# Side-chain replacements in an antibody Fv directed at a CbiX/SirB N-terminal domain-containing protein

Target, from Halomonadaceae: MSYNLILLAHGSSDPAWRAPFERFHEALAARMQTPLKLAYMELSEPSLESSVAELAAAGIRRAEILPLFFAAGRHLRKDVPAQVEALRANHPDIELMLLPPVGEHPAFIEALAAVVAEQAGEALPT

Starting Fv: VH: EVQLVQSGAEVKKPGESLRISCKGSGYTSTDQIIEWVRQMPGKGLEWMGDIFLDDSDTTYSPSFQGHVTISADKSISTAYLQWSSLKASDTAMYYCARGLDSWTYGAAYWGQGTLVTVSS VL: DIVMTQTPLSLPVTPGEPASISCKSSQSLYKSIIGRYLPTWYLQKPGQSPQLLIYWASNRFSGVPDRFSGSGSGTDFTLKISRVEAEDVGVYYCQNVRTDTYTFGQGTKLEIK

Here is the predicted structure of the unmutated complex.
Amino acid sequence: MSYNLILLAHGSSDPAWRAPFERFHEALAARMQTPLKLAYMELSEPSLESSVAELAAAGIRRAEILPLFFAAGRHLRKDVPAQVEALRANHPDIELMLLPPVGEHPAFIEALAAVVAEQAGEALPT
Amino acid sequence: EVQLVQSGAEVKKPGESLRISCKGSGYTSTDQIIEWVRQMPGKGLEWMGDIFLDDSDTTYSPSFQGHVTISADKSISTAYLQWSSLKASDTAMYYCARGLDSWTYGAAYWGQGTLVTVSS
Amino acid sequence: DIVMTQTPLSLPVTPGEPASISCKSSQSLYKSIIGRYLPTWYLQKPGQSPQLLIYWASNRFSGVPDRFSGSGSGTDFTLKISRVEAEDVGVYYCQNVRTDTYTFGQGTKLEIK
């Protein structure tokens, strides 16, 4: 009840952009006990702001934000932290934490290595 | 506490090269942007550009693109401002600065300045 | 690049009286992803490095006295000092920080008369 994880995707004006992320969110939610939301940083709904507002209204005390990005560019390193800080000011009763992008996580790198190994016909190192 | 310490004043002749430095300490954040600002004698502030220390991602003001080089050495928390061939018009005070973090969009910490004098 | 135009360029003030500095940008400083306007204000006291006063149009930086306030929207921004003190002398700068390349205004020199 007092925690949620928000998967943060880059938005697009193309509504078809959302479908792959929605399927990803559904697949993760089916496997995980952790409450998961999918939100978009801009151009798509649900926005990060609307998602945080919903959680705050539901009495959630802590949310972590996991960017579904391969790497941190200048946009993610400046504008998204600023977006999160603005949300902290608007919702002081919920603690927000911006996590590093998923592409920087060692487990993600291992998953990518497995995909590469399968395509190349190569066994992963032991 | 965050501190930015710049290299000492320089007196140079036109055509000479120069690199000045800005060393930071007391950081608690992993994302660090160092900005460079010029102030010509008796004039206002001019933003020259910035650099992320960890990967050297750099942005230049159009007025300074191609005229200076901004670089960094993250292993010693140092940013550099460099000229390959100084002109008399490069005579100015040069400040480095950084924000509290990347999201304030404001330079909370400033170095003491490096006076560069270019004359024959 | 966004041009920042300050008025007045010179501002003589009697101690204890208010002061107001205008900054106009050539384009809106609204940053939609953040939902805020992004002018920044600095003071450079004589012989010193600049110091941050206001960020995000109206947020006072830590340690800045509450007699300083920032306001504005769109392209029009104002820095106000409710009661000028002797220590407030110096040059005030506004800065565009909405775009990837930042730009300063020309500066406003505040003097005690």

Numbering is sequential along each chain. Antibody residues are labelled heavy or light, and all others belong to the target.

The site was largely helical. Its basic side, Arg74, Arg77 and Lys78, faced mainly heavy CDR-H1 and CDR-H2, while the stretch from Asp79 to Asn90 met heavy CDR-H3 and the light chain. Loop residue Met41 lay against light CDR-L1.

All structures and outcomes were computed, and nothing was measured in the laboratory. Each trial was built on and compared with the current lead, the best design up to that point.

## Trial 1: heavy p.Ser102Asn / light p.Ile34Val

Heavy Ser102 in CDR-H3 hydrogen-bonded to the Arg77 backbone and lay against Lys78, and light Ile34 in CDR-L1 rested on Ala82. The predicted effect of replacing both was favorable for binding, and the variant became the current lead. Heavy Asn102 hydrogen-bonded to Glu85, while light Val34 kept Ala82. The longer amide may have offered more polar reach, but neither replacement was tested alone.

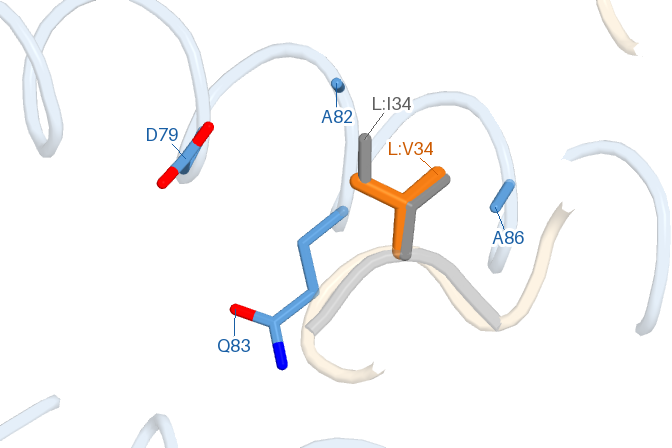
Light p.Ile34Val near Asp79, Ala82, Gln83 and Ala86, with the old side chain gray, the new one orange and target residues blue. In every panel, a dashed line is a polar contact in that particular model; the description keeps to bonds found in a majority of the models.

## Trial 2: heavy p.Phe52His / p.Asp54Thr

In CDR-H2, heavy Phe52 lay against Arg74, Arg77 and Lys78, and heavy Asp54 formed a salt bridge with Arg77. The replacements made predicted binding weaker. Heavy His52 reached only Arg77, adding a hydrogen bond, and heavy Thr54 had no stable contact. Reduced packing, the missing charge or both probably contributed.

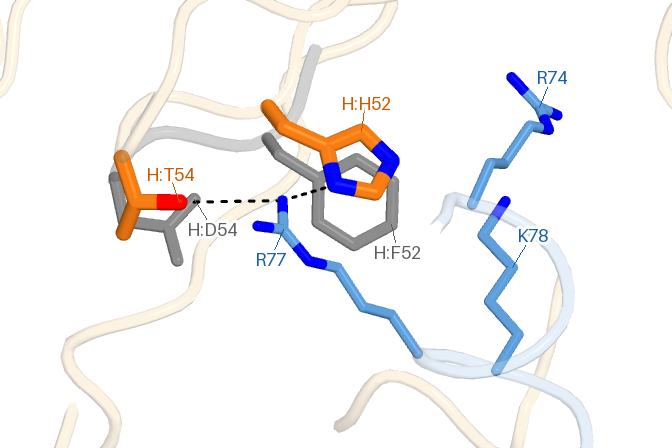
Heavy p.Phe52His / p.Asp54Thr with Arg74, Arg77 and Lys78.

## Trial 3: heavy p.Thr104Tyr / light p.Ile33Asn

Heavy Thr104 in CDR-H3 grazed Glu85, and light Ile33 in CDR-L1 nestled among Met41, Asp79 and Gln83. Against the current lead, the variant was predicted to be worse. Heavy Tyr104 found no lasting partner. Light Asn33 kept Met41 and Gln83, with a backbone hydrogen bond to the latter, but lost Asp79. A polar amide may have filled this niche less well.

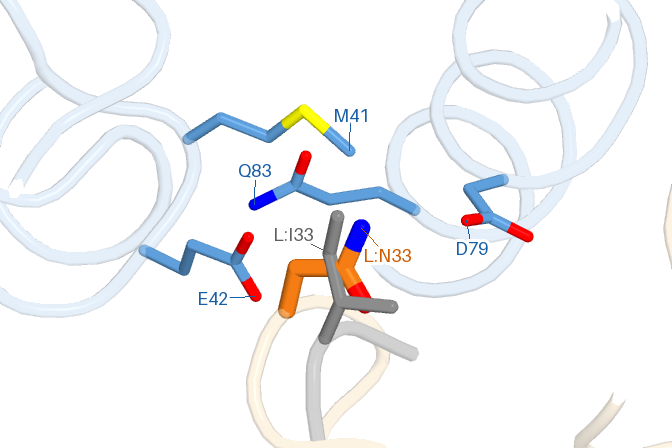
Light p.Ile33Asn with Met41, Glu42, Asp79 and Gln83.

## Trial 4: heavy p.Gly106Ala

Heavy Gly106 in CDR-H3 had no persistent target contact. The computed effect of adding a methyl group was favorable, and this became the current lead. Heavy Ala106 also stayed clear of the target, but heavy Trp103 moved from Lys78 onto Ala82 and Glu85. Light Arg36 gained Ala86, and light Trp56 lost Glu85. Alanine restricts backbone freedom and may have steadied the loop.

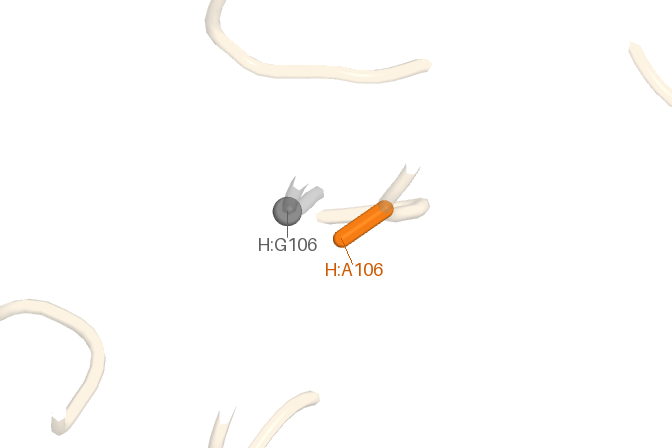
Heavy p.Gly106Ala, with no target residue near enough to be drawn.

## Trial 5: heavy p.Asn102Ser / p.Trp103Leu / p.Tyr105Gly

In the current lead, heavy Asn102 bonded to the Arg77 backbone, and heavy Trp103 covered Pro81, Ala82 and Glu85. Heavy Tyr105 lay on Lys78 and Ala82 and hydrogen-bonded to Asp79. The replacements weakened modelled binding. Heavy Ser102 and Leu103 only brushed the helix, and heavy Gly105 lost hold of it. The smaller residues probably left too little surface against the target.

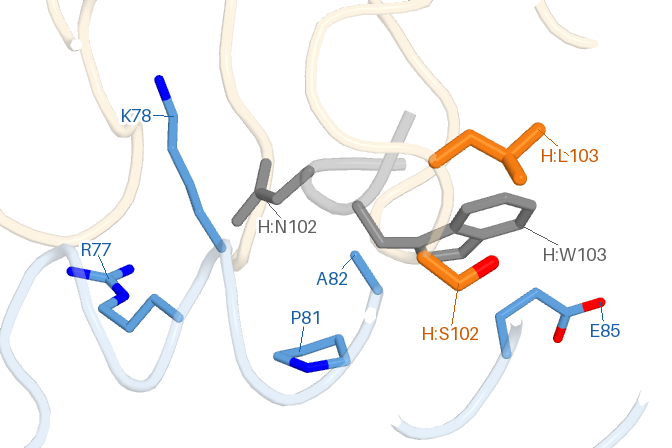
Heavy p.Asn102Ser / p.Trp103Leu with Arg77, Lys78, Pro81, Ala82 and Glu85.

## Trial 6: light p.Ile33Tyr

Light Ile33 contacted Met41, Asp79 and Gln83, with a backbone hydrogen bond to Gln83. With tyrosine there, the prediction was far worse than for the current lead. The ring kept Met41 and Asp79, reached His75 and hydrogen-bonded to Glu42, but lost Gln83. Together with the asparagine variant, this suggested a preference for a compact, nonpolar side chain.

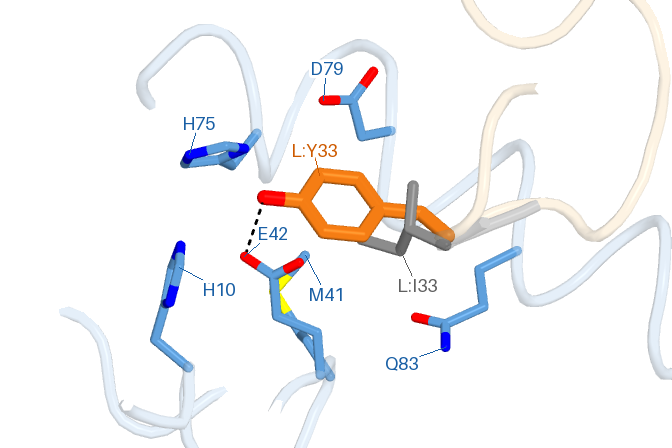
Light p.Ile33Tyr with Met41, Glu42, His75, Asp79 and Gln83.

## Trial 7: heavy p.Asp50Asn / p.Phe52Asp / p.Asp54Gly

In CDR-H2, heavy Asp50 paired with Arg74 and Lys78, heavy Asp54 paired with Arg77, and heavy Phe52 lay against these same basic residues. The predicted effect was strongly unfavorable. The Fv could not be placed reliably, so new contacts were unknown. A carboxylate at heavy position 52 apparently could not compensate for the ring and charges removed.

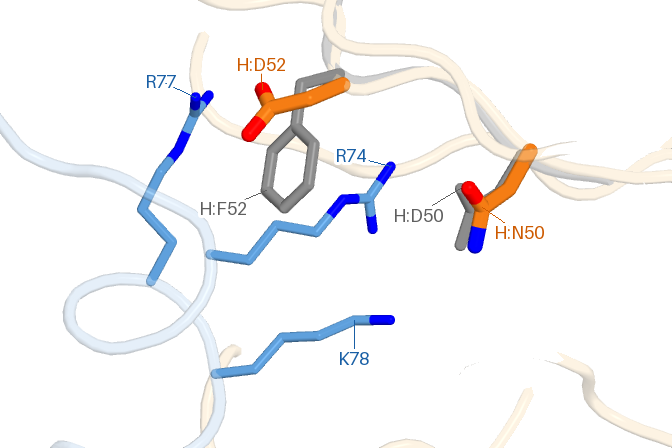
Heavy p.Asp50Asn / p.Phe52Asp, laid onto the earlier design's pose, with Arg74, Arg77 and Lys78.

## Trial 8: heavy p.Thr104Arg / light p.Gly35Lys

Neither heavy Thr104 nor light Gly35 in CDR-L1 engaged the target consistently. The replacements left expected binding about the same, and the current lead was retained. Heavy Arg104 had no stable partner, and light Lys35 touched Glu49 without a salt bridge. That gain may have been offset as light Ile33 lost its bond to Gln83 and light Arg36 left Ala86.

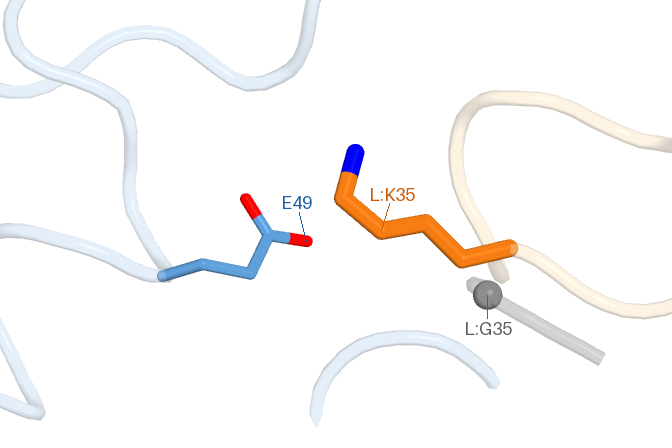
Light p.Gly35Lys with Glu49.

## Trial 9: heavy p.Thr104Arg / light p.Lys31Ser / p.Gly35Lys

The preceding pair was combined with replacement of light Lys31, which formed a salt bridge with Asp79. The variant was predicted to be better than the current lead and succeeded it.

Light Ser31 and heavy Arg104 made no lasting contact, but light Lys35 now formed a salt bridge with Glu49 and a hydrogen bond to the Met41 backbone. Light Ser32 bonded to Glu42, and light Ile33 gained Glu42 and His75, while light Arg36 released Ala86 and Asn90. Only light p.Lys31Ser distinguished this variant from trial 8. In this background, removing that lysine probably let CDR-L1 settle toward the Met41 loop.

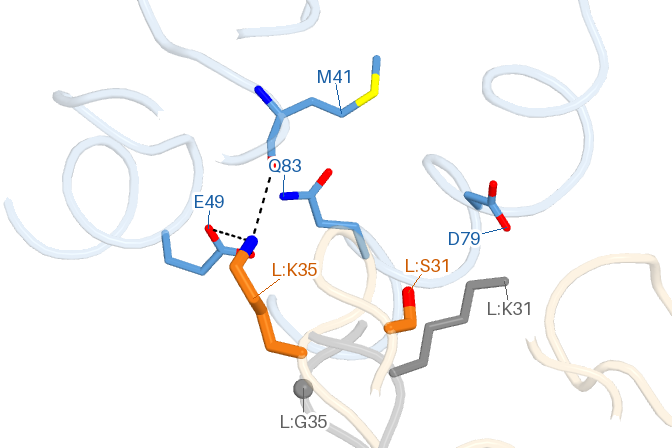
Light p.Lys31Ser / p.Gly35Lys with Met41, Glu49, Asp79 and Gln83.

## Trial 10: heavy p.Asp55Gln / p.Trp103His

Heavy Asp55 in CDR-H2 paired with Arg77, and heavy Trp103 spanned Pro81, Ala82 and Glu85. The computed effect was strongly unfavorable. Heavy Gln55 offered Arg77 a hydrogen bond in place of the salt bridge, and heavy His103 missed Pro81. Heavy Asp31 and Asn102 also lost Arg77, suggesting a broader loosening around that arginine.

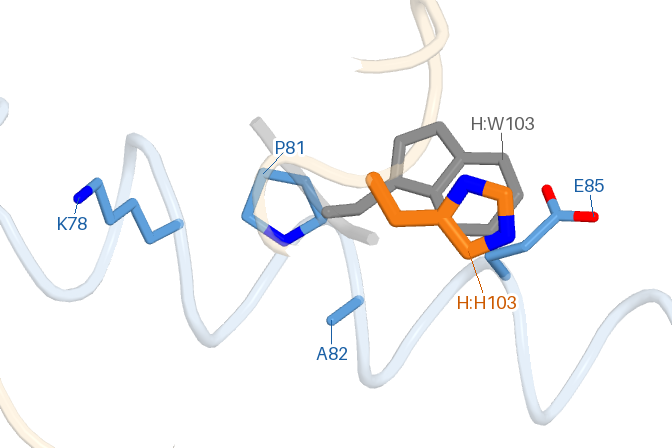
Heavy p.Trp103His with Lys78, Pro81, Ala82 and Glu85.

## Trial 11: heavy p.Asp31Ile / p.Ile33Trp

In CDR-H1, heavy Asp31 formed a salt bridge with Arg77, and heavy Ile33 rested against Lys78. The replacements made predicted binding much weaker. Heavy Ile31 had no regular contact, whereas heavy Trp33 still met Lys78. The lost charge or crowding by the indole could have been responsible.

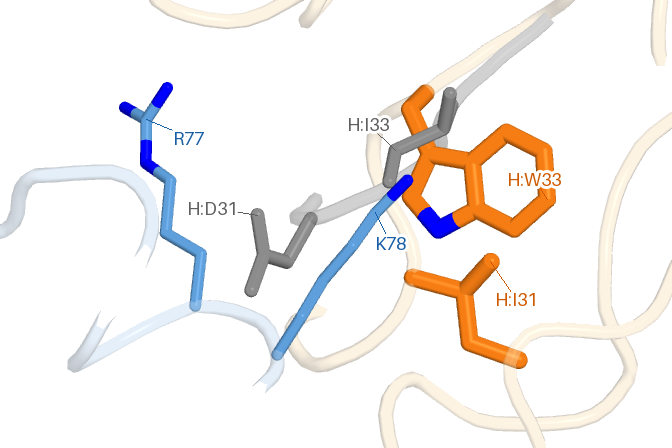
Heavy p.Asp31Ile / p.Ile33Trp with Arg77 and Lys78.

## Trial 12: heavy p.Phe52Tyr / p.Tyr105Gln

Heavy Phe52 lay across Arg74, Arg77 and Lys78, and heavy Tyr105 engaged Lys78, Asp79 and Ala82. Relative to the current lead, the modelled result was far worse. Heavy Tyr52 kept the same partners, and heavy Gln105 lost only Ala82. These modest changes did not explain so large a decline.

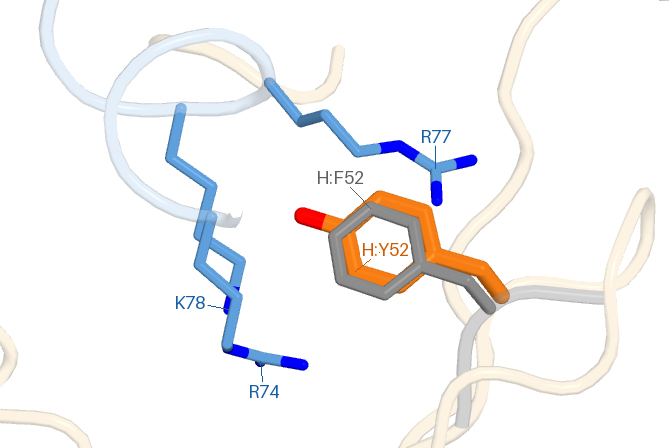
Heavy p.Phe52Tyr with Arg74, Arg77 and Lys78.

## Trial 13: light p.Ile33Leu / p.Val34Leu / p.Tyr102Phe

Light Ile33 sat among Met41, Glu42, His75, Asp79 and Gln83, light Val34 touched Ala82, and light Tyr102 in CDR-L3 hydrogen-bonded to Lys78. The predicted effect was highly unfavorable, and no dependable binding arrangement emerged. Phenylalanine lacks the bonding hydroxyl and leucine branches differently, so either kind of change may have disturbed a close fit.

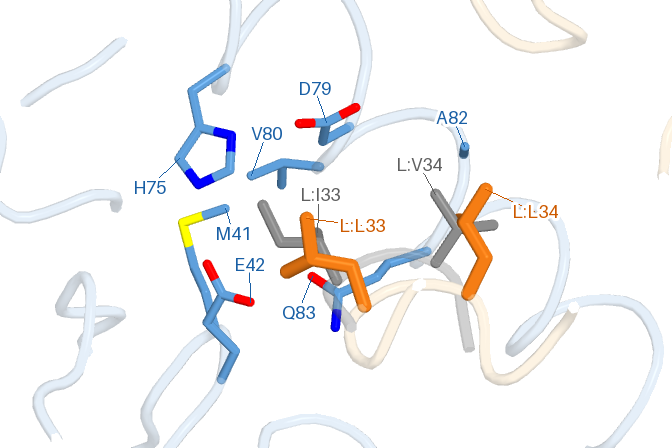
Light p.Ile33Leu / p.Val34Leu with Met41, Glu42, His75, Asp79, Ala82 and Gln83.

## Trial 14: heavy p.Asp54Tyr

Heavy Asp54 formed a salt bridge with Arg77. Tyrosine made expected binding much weaker. The ring only skimmed Arg77, and farther away light Ile33 lost His75 and light Lys35 its bond to Met41. This lone replacement pointed to a need for the negative charge, consistent with the threonine and glycine variants.

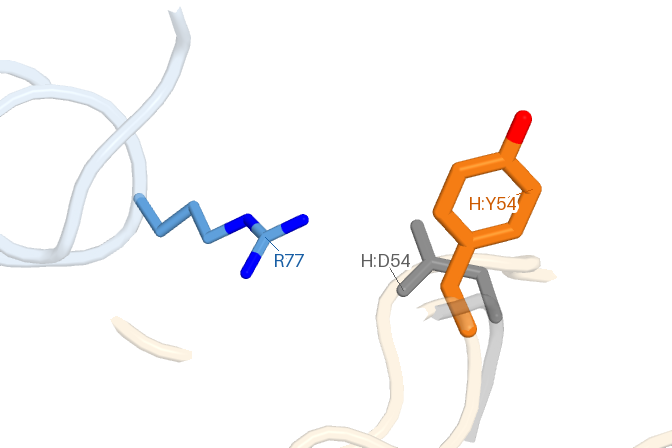
Heavy p.Asp54Tyr with Arg77.

## Trial 15: heavy p.Ile33Leu / p.Tyr105Phe

Heavy Ile33 and Tyr105 both touched Lys78, and the latter also contacted Ala82 and hydrogen-bonded to Asp79. The variant was predicted to be far worse than the current lead. Both new residues kept Lys78, but heavy Phe105 lost Ala82 and the hydrogen bond. Heavy Arg104 replaced heavy Asn102 at the Arg77 backbone, bringing positive charges together. The missing hydroxyl may have unsettled CDR-H3, although the leucine could also have contributed.

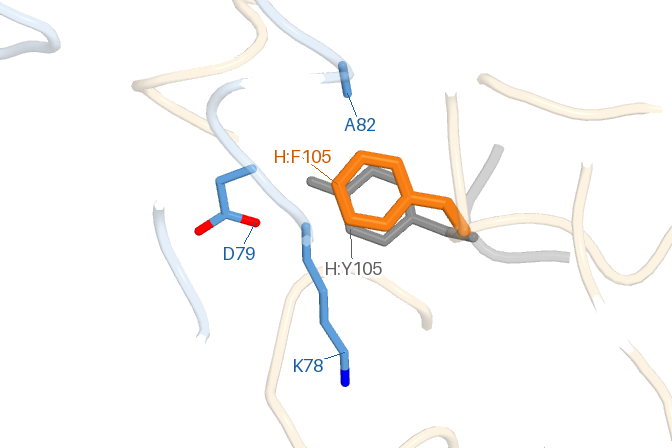
Heavy p.Tyr105Phe with Lys78, Asp79 and Ala82.

## Trial 16: heavy p.Asn102His

Heavy Asn102 hydrogen-bonded to the Arg77 backbone and lay against Lys78. The computed effect of histidine was strongly unfavorable. It gave up both partners and rested on Glu85. Serine and asparagine had each reached the Arg77 backbone in some designs, so the ring was probably too bulky for that position.

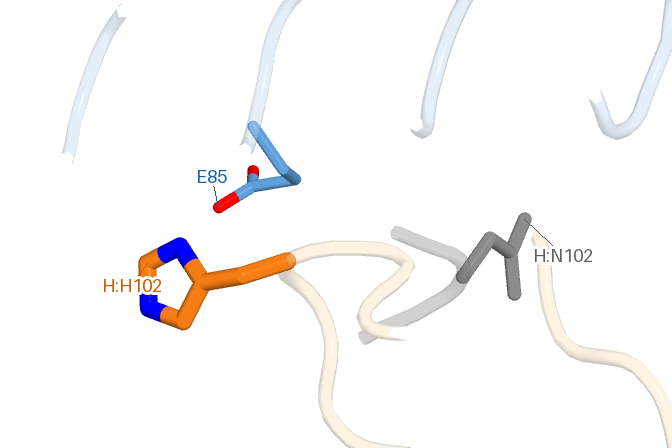
Heavy p.Asn102His with Glu85, the old binder laid onto the new pose.

## Trial 17: heavy p.Asp55Arg / p.Thr59Asp / p.Trp103Tyr

Heavy Asp55 paired with Arg77, heavy Thr59 in CDR-H2 hydrogen-bonded to Arg74, and heavy Trp103 covered Pro81, Ala82 and Glu85. The replacements made predicted binding much weaker. The Fv shifted, with heavy Arg55 pairing with Glu104 and heavy Asp59 with Arg77. Heavy Tyr103 missed Pro81, and heavy Phe52 lost Arg74 and Lys78. Charge reversal beside Arg77 plausibly contributed to the displacement.

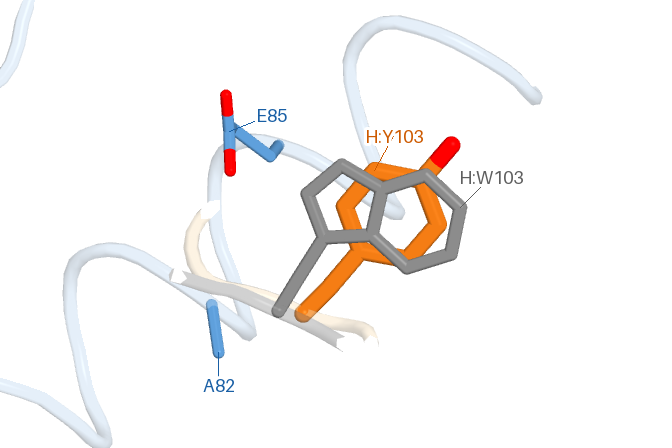
Heavy p.Trp103Tyr with Ala82 and Glu85, the old binder laid onto the new pose.

## The final design

The best design came from trial 9 and carried heavy p.Ser102Asn / p.Thr104Arg / p.Gly106Ala and light p.Lys31Ser / p.Ile34Val / p.Gly35Lys. It was predicted to bind far better than the starting Fv, with a confidently modelled interface.

Final Fv: VH: EVQLVQSGAEVKKPGESLRISCKGSGYTSTDQIIEWVRQMPGKGLEWMGDIFLDDSDTTYSPSFQGHVTISADKSISTAYLQWSSLKASDTAMYYCARGLDNWRYAAAYWGQGTLVTVSS VL: DIVMTQTPLSLPVTPGEPASISCKSSQSLYSSIVKRYLPTWYLQKPGQSPQLLIYWASNRFSGVPDRFSGSGSGTDFTLKISRVEAEDVGVYYCQNVRTDTYTFGQGTKLEIK

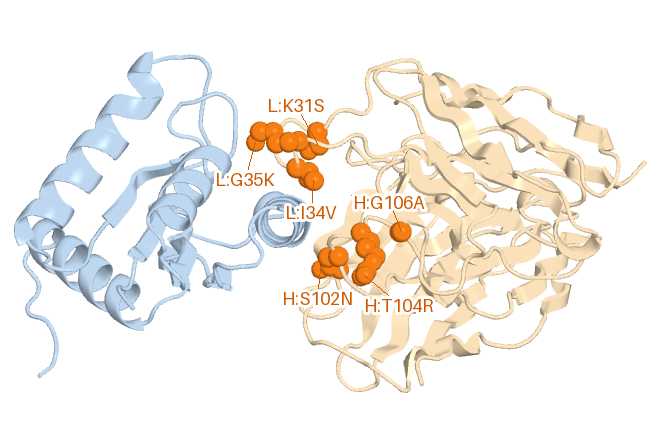
The final complex, with the target pale blue, the binder pale orange and side chains differing from the start as orange spheres.

## What the predictions favored against this target

At the basic patch, the predictions favored carboxylates: heavy Asp31, Asp54 and Asp55 for Arg77, and heavy Asp50 and Asp57 for Arg74. Heavy Phe52 and Ile33 supplied nonpolar packing, while heavy Thr59 and light Tyr102 added hydrogen bonds. Of these positions, only heavy 54 was tested alone.

Along the helix, they favored a small polar residue at heavy 102, a broad tryptophan at heavy 103 over Pro81 to Glu85, and tyrosine at heavy 105 for packing and bonding to Asp79. Alanine at heavy 106 helped without touching the target. In the light chain, they favored Ile33 beside Met41, a small nonpolar Val34 on Ala82, and Lys35 facing Glu49 when accompanied by Ser31.

The predictions argued against neutralizing or reversing the acidic residues around Arg77, shrinking the CDR-H3 aromatics, or placing rings at heavy 102 or light 33. Even combinations of conservative replacements at the close-fitting positions were predicted to be costly.